The binder covers a patch of β-strands and adjoining loops on zebrafish (Danio rerio) TBCC domain-containing protein 1 (tbccd1), a surface that mixes polar, aliphatic and aromatic side chains. All structures and effects on binding described here come from computation, and none has been measured.

Target sequence, possibly a single domain of the protein: PPGSRLVLMSQVCKQTLAKDSEKLNDVNIKLHRCSEAFIYLLSPLWSVTLDKCRNSTLVLGPVRTSVHIQSCENVRVVCVAGRLTIGGSFNCTIHSLTPTRPLLLPGNASLTLGPFHTQYPTLEDHMASAGLAVVPNLWNQPLLFGV

Starting antibody Fv: VH: QVQLVQSGAEVKKPGASVKVSCKASGYTFTRYAMNWMRQAPGQGLEWMGQISPIYYDEKYADKFQGRVTFTLDTSISTAYMELSRLRSDDTAVYYCARDYGYVLMEFDYWGQGTLVTVSS VL: DVVMTQSPLSLPVTLGQPASISCRSSQSLVHSDGKTYLHWYLQKPGQSPQLLIYKVSNRDSGVPDRFSGSGSGTDFTLKISRVEAEDVGVYYCMQGNFIPYTFGQGTKLEIK

Modelled complex:
Amino acid sequence: PPGSRLVLMSQVCKQTLAKDSEKLNDVNIKLHRCSEAFIYLLSPLWSVTLDKCRNSTLVLGPVRTSVHIQSCENVRVVCVAGRLTIGGSFNCTIHSLTPTRPLLLPGNASLTLGPFHTQYPTLEDHMASAGLAVVPNLWNQPLLFGV
Amino acid sequence: QVQLVQSGAEVKKPGASVKVSCKASGYTFTRYAMNWMRQAPGQGLEWMGQISPIYYDEKYADKFQGRVTFTLDTSISTAYMELSRLRSDDTAVYYCARDYGYVLMEFDYWGQGTLVTVSS
Amino acid sequence: DVVMTQSPLSLPVTLGQPASISCRSSQSLVHSDGKTYLHWYLQKPGQSPQLLIYKVSNRDSGVPDRFSGSGSGTDFTLKISRVEAEDVGVYYCMQGNFIPYTFGQGTKLEIK
């Protein structure tokens, strides 16, 4: 069932991890305490949480619901997502396509937001599968909380 | 037929920079990452890093961080490696190599190599 | 950095005889996905390196079946069942599991 499974990826360090398996379709992903890693999850996903990751690069397939970035440092994220939320994060760069305004919670500093710029052969099919085909991109219209 | 053709040999003074090109043909340039290796005379191979035209990301070995820059020009299917603040121990043959995937690290096609000599 | 140690560094072999090259890593190369990213390359005299074996035991396209790879964890072996003249060159193992990716020192195979 879509959105019923959680995959935890904890303490991935100094590695490149690339997954494009249909086994990740519609899965909730939590990336926890990853460092100095390059992680490529090129499947349509249900949700993604990045928690306490540092010095890493994350490239995600389209995420149906939300990408939540919390307590991260020196992280680059590339994603297509229904919603994008960032909190407690320092010196991070997020390139996104999202039809909702990115939500910036308290505790962020030195964030850079940019438009989604990645292409891979099955991207359009994955976007359709995630319900994100032909949607506007509001990457540059963040909504601030608690400033 | 896959080919990687590198720029010609260079002679440089210490402190200078060198930029080596690697022109790809025979495949879809944007589907594969490009790796850079070097080989000092009479010595083994050393991985310098990787650049991906798919995700526009770069990985650099710590030893070269701050001195090396990889770039791509996808309009002419060409990768570049620039190494700055050259020293005599940077004398080596520099290779580009195609990588079929990030996780596999399979360098299936290599350029012919570019000799860079650093001498005063 | 993960250190890759090859043995022997020099390998003189009589034509038609088997050859074996050992590669040891300073850390386990079993990735969190259960795969082992250990590869072998051959650099023939005056040429660029070429891929022989990827992920321990898989031969690259066009590589003769006299080449085989085996091993797990930290210990790996490349075998040539019958050495031919065209097999002369330097063999390198490489790990692709941890950044920076690292090569062994090389094993120079020569015909005696």

The prefixes H: and L: mark the binder's heavy and light chains, and residues without a prefix belong to the target. Numbering runs sequentially along each chain. Each variant is made from, and compared with, the best design so far, called the parent.

The first variant swaps H:glutamine 50 to tyrosine in CDR-H2 and H:tyrosine 102 to threonine in CDR-H3. The starting design cannot be placed reliably on the target, so the original contacts are unknown. The model predicts impaired binding, and the pair is dropped. The variant's placement is also uncertain, leaving no contacts to explain the result.

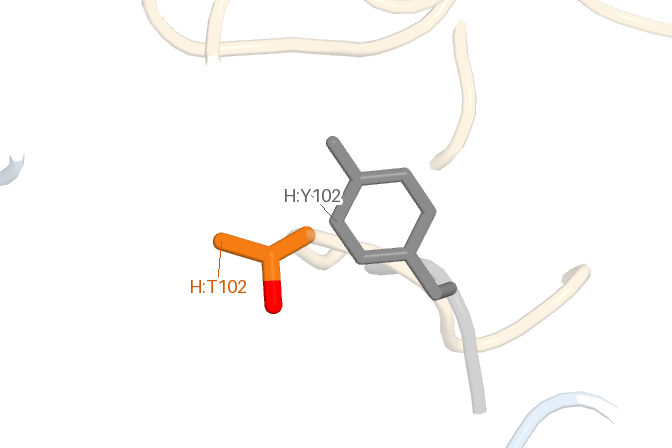
The swap of H:tyrosine 102 to threonine, with the old binder laid onto the new pose, the old side chain gray and the new one orange; target residues, blue in close-ups, are too distant to appear. Only one of the repeated predictions is pictured each time, with dashes for its possible hydrogen bonds; the text counts only contacts that most of the models share.

The second variant combines H:glutamine 50 to tyrosine with H:lysine 59 to glutamine, both at CDR-H2 positions without assignable contacts. Predicted binding drops, and the starting design remains the parent. Again no dependable pose emerges. H:Tyr50 is common to both variants and may be unfavorable, but it is not tested alone.

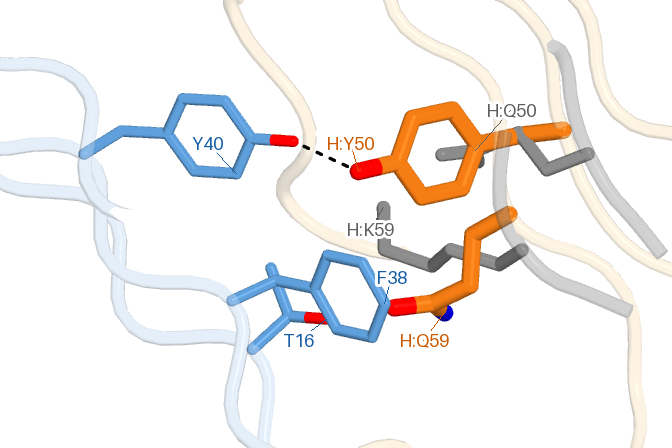
The swaps of H:lysine 59 to glutamine and H:glutamine 50 to tyrosine, with Thr16, Phe38 and Tyr40.

The third variant swaps H:glutamine 50 to tryptophan and, in CDR-H3, H:methionine 105 to tryptophan, again without known prior contacts. Its modelled grip tightens greatly, and it becomes the parent. In the now well-defined pose, H:Trp50 lies against Phe38 and H:Trp105 against Thr16. The broad indole rings plausibly settle the binder onto the strands, although their separate contributions are unresolved.

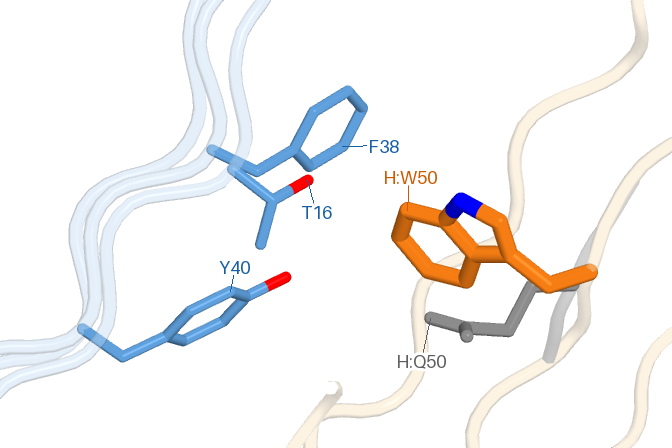
The swap of H:glutamine 50 to tryptophan, with Thr16, Phe38 and Tyr40.

Changing H:tryptophan 105 to leucine replaces the ring that rests on Thr16. Computed binding is about steady, and the tryptophan stays. Leucine makes no lasting target contact, while H:Tyr55 gains one with Thr118. The ring at H:105 thus appears dispensable, which points indirectly to H:Trp50 as the more important of the two tryptophans.

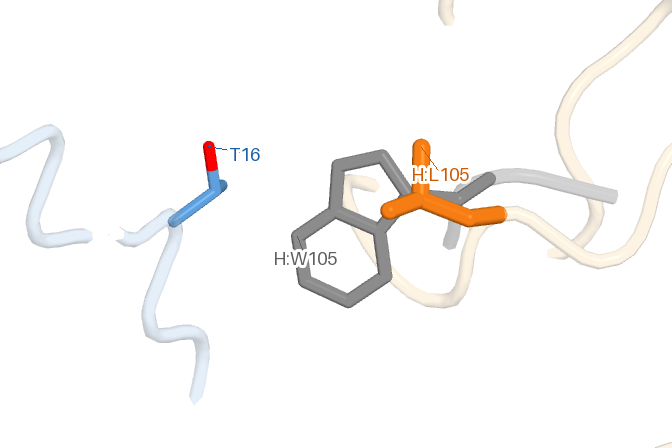
The swap of H:tryptophan 105 to leucine, with Thr16.

The next variant swaps H:tyrosine 56 to glutamine in CDR-H2 and L:histidine 31 to tyrosine in CDR-L1. In the parent, H:Tyr56 contacts His117 and Thr118, while L:His31 sits against Gln15 and Leu17 and hydrogen-bonds to the Thr16 backbone. The pair produces far weaker predicted binding and is discarded. The pose becomes uncertain. Either the lost aromatic surface at H:56 or a poor fit of the longer ring at L:31 could be responsible.

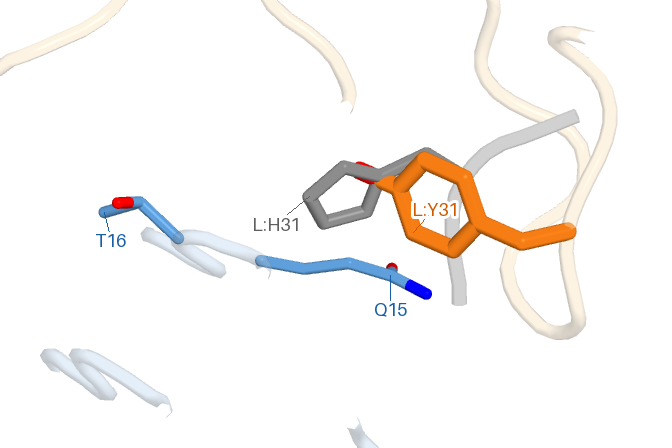
The swap of L:histidine 31 to tyrosine, with Gln15 and Thr16 and the old binder laid onto the new pose.

Another variant joins H:leucine 104 to lysine in CDR-H3 with L:phenylalanine 98 to tyrosine in CDR-L3. The leucine has no consistent target partner, and the phenylalanine leans on Gln15. After these swaps, the binder is expected to hold on slightly more tightly than the parent, and both are kept. L:Tyr98 retains Gln15, H:Lys104 also lacks a consistent partner, and H:Tyr55 picks up Thr118. These contacts do not assign the small gain to either swap.

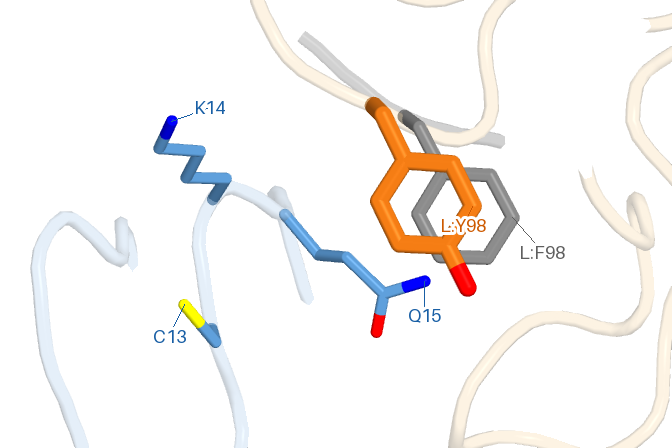
The swap of L:phenylalanine 98 to tyrosine, with Cys13, Lys14 and Gln15.

Returning H:lysine 104 to leucine is then paired with L:histidine 31 to threonine. Of the outgoing residues, only the histidine steadily engages the target, at Gln15, Leu17 and the Thr16 backbone. The model predicts severely impaired binding, so the parent stands. No reliable pose remains. Because H:Leu104 is compatible with a defined pose in earlier variants, the histidine swap is the likelier cause. Threonine may be too short to reproduce the imidazole's packing and hydrogen bond.

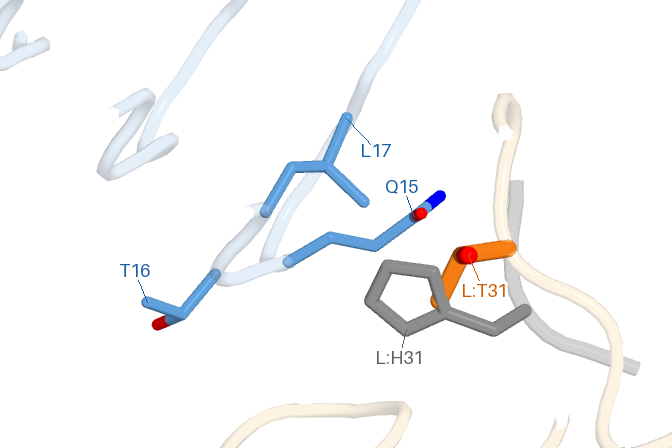
The swap of L:histidine 31 to threonine, with Gln15, Thr16 and Leu17.

The swap of H:isoleucine 54 to leucine alters a CDR-H2 residue that only grazes Thr118 and Gln119. Predicted binding stays roughly level, and isoleucine is retained. Leucine reaches Tyr120, but H:Tyr55 loses its Thr118 contact and its backbone hydrogen bond to Arg76, and H:Tyr56 leaves His117. The gain and losses may cancel.

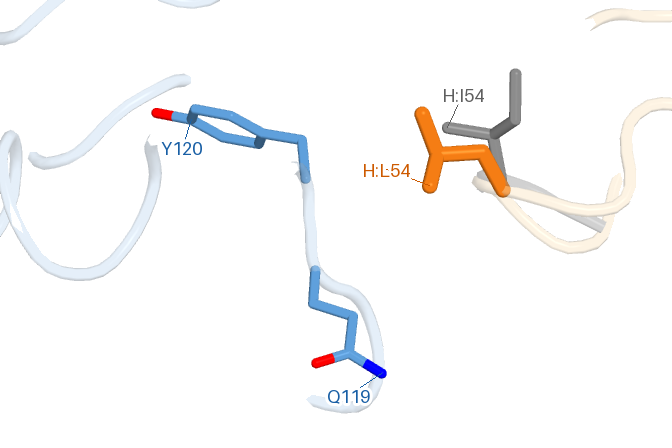
The swap of H:isoleucine 54 to leucine, with Gln119 and Tyr120.

In CDR-L3, L:asparagine 97 to valine replaces a residue whose backbone hydrogen-bonds to Gln15. The modelled grip neither tightens nor loosens appreciably, and the swap is set aside. Valine merely brushes Lys14 and Gln15. Elsewhere, H:Tyr102 gains contact with Ala18 and a hydrogen bond to Asp20, H:Tyr56 trades His117 for Thr118, and H:Tyr55 loses Thr118. Contacts seem to be redistributed without net benefit.

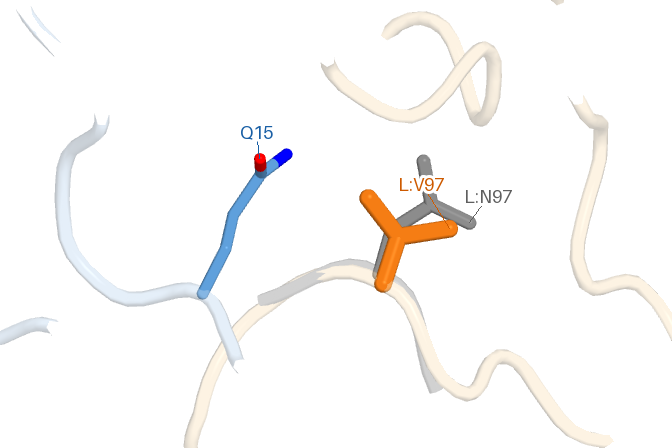
The swap of L:asparagine 97 to valine, with Gln15.

At the same position, with its backbone bond to Gln15, a further variant swaps L:asparagine 97 to threonine. Computed binding is higher, and this becomes the parent. Threonine also only skims Lys14 and Gln15, but nearby L:Ile99 now packs against Gln15. Since valine has a similar shape and brings no gain, the hydroxyl may help to position the loop.

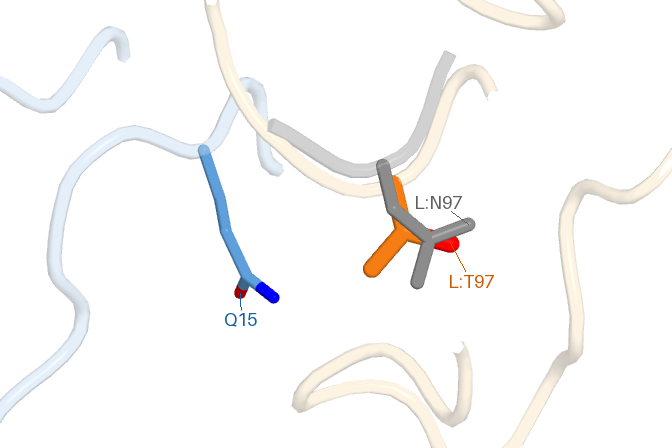
The swap of L:asparagine 97 to threonine, with Gln15.

Changing H:tyrosine 55 to phenylalanine removes the hydroxyl from a CDR-H2 residue that contacts Tyr40, Leu42, Val59 and Thr118 and bonds through its backbone to Arg76. The swap produces tighter predicted binding and is carried forward. The ring keeps Tyr40, Leu42 and Val59, though the other two contacts are absent from this model. That largely hydrophobic patch probably suits a ring with no polar group to desolvate.

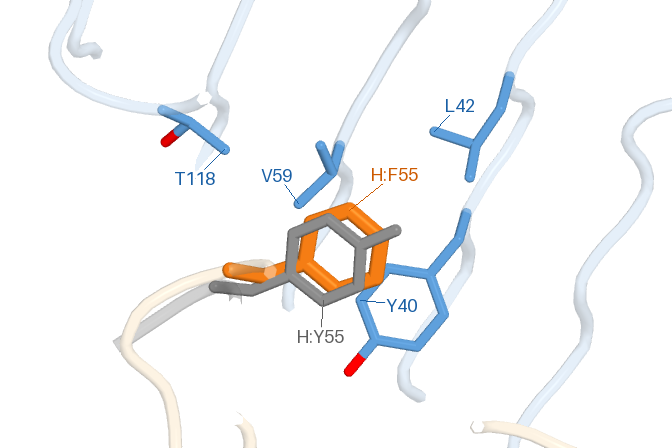
The swap of H:tyrosine 55 to phenylalanine, with Tyr40, Leu42, Val59 and Thr118.

In CDR-L3, L:isoleucine 99 to aspartate replaces a residue that touches Lys14, Gln15 and Phe38 and shares a backbone-to-backbone hydrogen bond with Lys14. The variant is expected to hold the target more loosely than the parent and is dropped. Aspartate keeps both Lys14 interactions but loses Gln15 and Phe38. A negative charge beside the lysine apparently cannot make up for the lost packing.

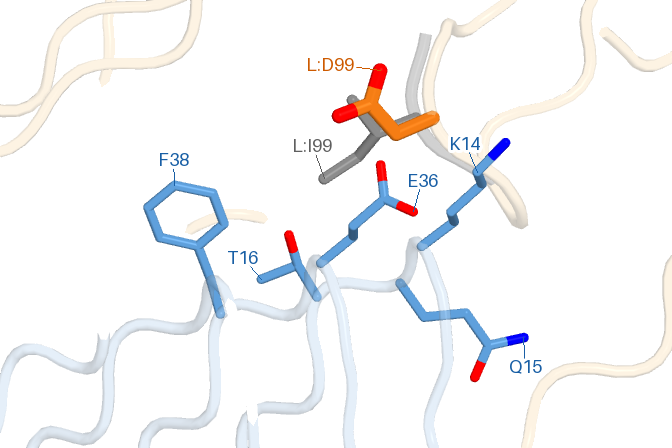
The swap of L:isoleucine 99 to aspartate, with Lys14, Gln15, Glu36 and Phe38.

The swap of L:isoleucine 99 to tryptophan puts a much larger side chain where isoleucine meets Lys14, Gln15 and Phe38. The model predicts impaired binding, and the parent is unchanged. Tryptophan preserves the Lys14 and Gln15 interactions but contacts Glu36 in place of Phe38. H:Asp57 gains Tyr40, while L:Tyr101 loses a hydrogen bond to Thr16. The indole may be too bulky to settle against Phe38.

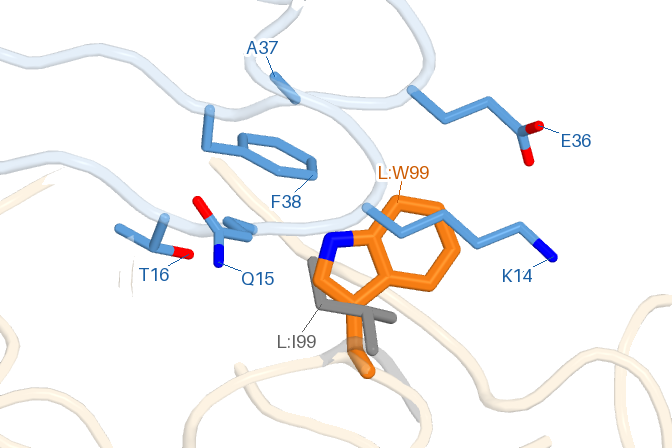
The swap of L:isoleucine 99 to tryptophan, with Lys14, Gln15, Glu36 and Phe38.

Changing L:isoleucine 99 to asparagine presents a small neutral amide to the same three target residues. Predicted binding drops, and isoleucine stays. Like aspartate, asparagine retains only the packing and backbone bond with Lys14. The parallel suggests that lost packing, more than charge, accounts for both results.

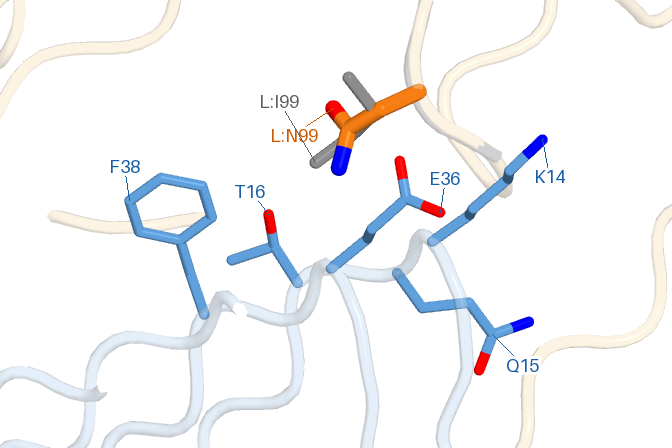
The swap of L:isoleucine 99 to asparagine, with Lys14, Gln15, Glu36 and Phe38.

The swap of L:isoleucine 99 to tyrosine brings a phenol ring to the site bordered by Lys14, Gln15 and Phe38. The modelled grip tightens, and the swap is kept. Tyrosine preserves all three contacts and the backbone bond, and it adds a hydrogen bond to Thr16 as L:Tyr101 loses its own. The L:Thr97 backbone also bonds to Gln15. Tyrosine probably benefits from reaching a polar partner while still covering Phe38, which the other three replacements give up.

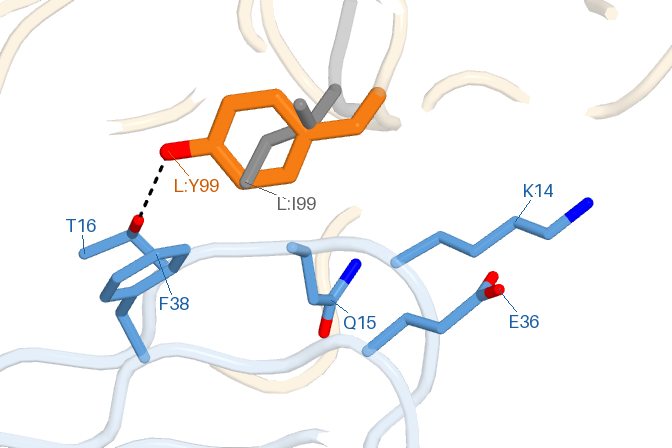
The swap of L:isoleucine 99 to tyrosine, with Lys14, Gln15, Thr16 and Phe38.

This variant is the best overall, with a confidently modelled interface and far stronger predicted binding than the starting design. It carries H:Trp50, H:Phe55, H:Lys104, H:Trp105, L:Thr97, L:Tyr98 and L:Tyr99.

Final sequence: VH: QVQLVQSGAEVKKPGASVKVSCKASGYTFTRYAMNWMRQAPGQGLEWMGWISPIFYDEKYADKFQGRVTFTLDTSISTAYMELSRLRSDDTAVYYCARDYGYVKWEFDYWGQGTLVTVSS VL: DVVMTQSPLSLPVTLGQPASISCRSSQSLVHSDGKTYLHWYLQKPGQSPQLLIYKVSNRDSGVPDRFSGSGSGTDFTLKISRVEAEDVGVYYCMQGTYYPYTFGQGTKLEIK

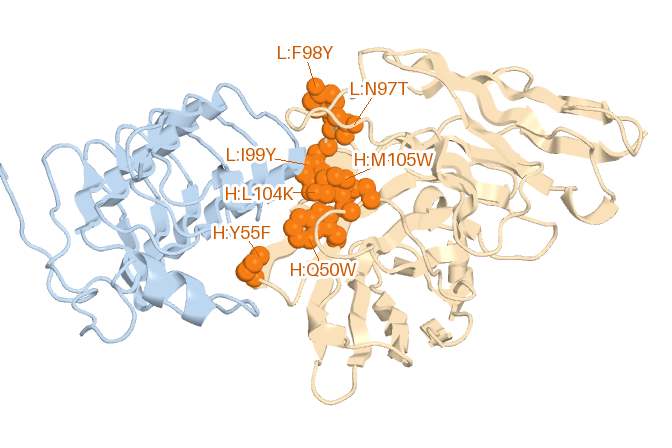
The whole final complex, with the target pale blue, the binder pale orange and side chains that differ from the start as orange spheres.

Against this target, the predictions favor aromatic cover for the hydrophobic strand residues: tryptophan at H:50 on Phe38, and phenylalanine in preference to tyrosine at H:55 on Tyr40, Leu42 and Val59. In the final model, H:Phe55 also reaches Thr118 and Arg76, H:Tyr56 covers His117 and Thr118, H:Asp57 and H:Lys59 adjoin Phe38, and H:Tyr102 meets Ala18 and Leu42.

Along the more polar stretch from Lys14 to Leu17, they favor rings that both pack and hydrogen-bond, namely histidine at L:31 and tyrosine at L:99, supported by threonine at L:97. Leucine is tolerated at H:54 and H:105. The predictions disfavor side chains at L:99 that lose Phe38, whether small and polar or as large as tryptophan. On the evidence of paired swaps only, they also argue against tyrosine at H:50 and against replacing L:His31 or, less certainly, H:Tyr56.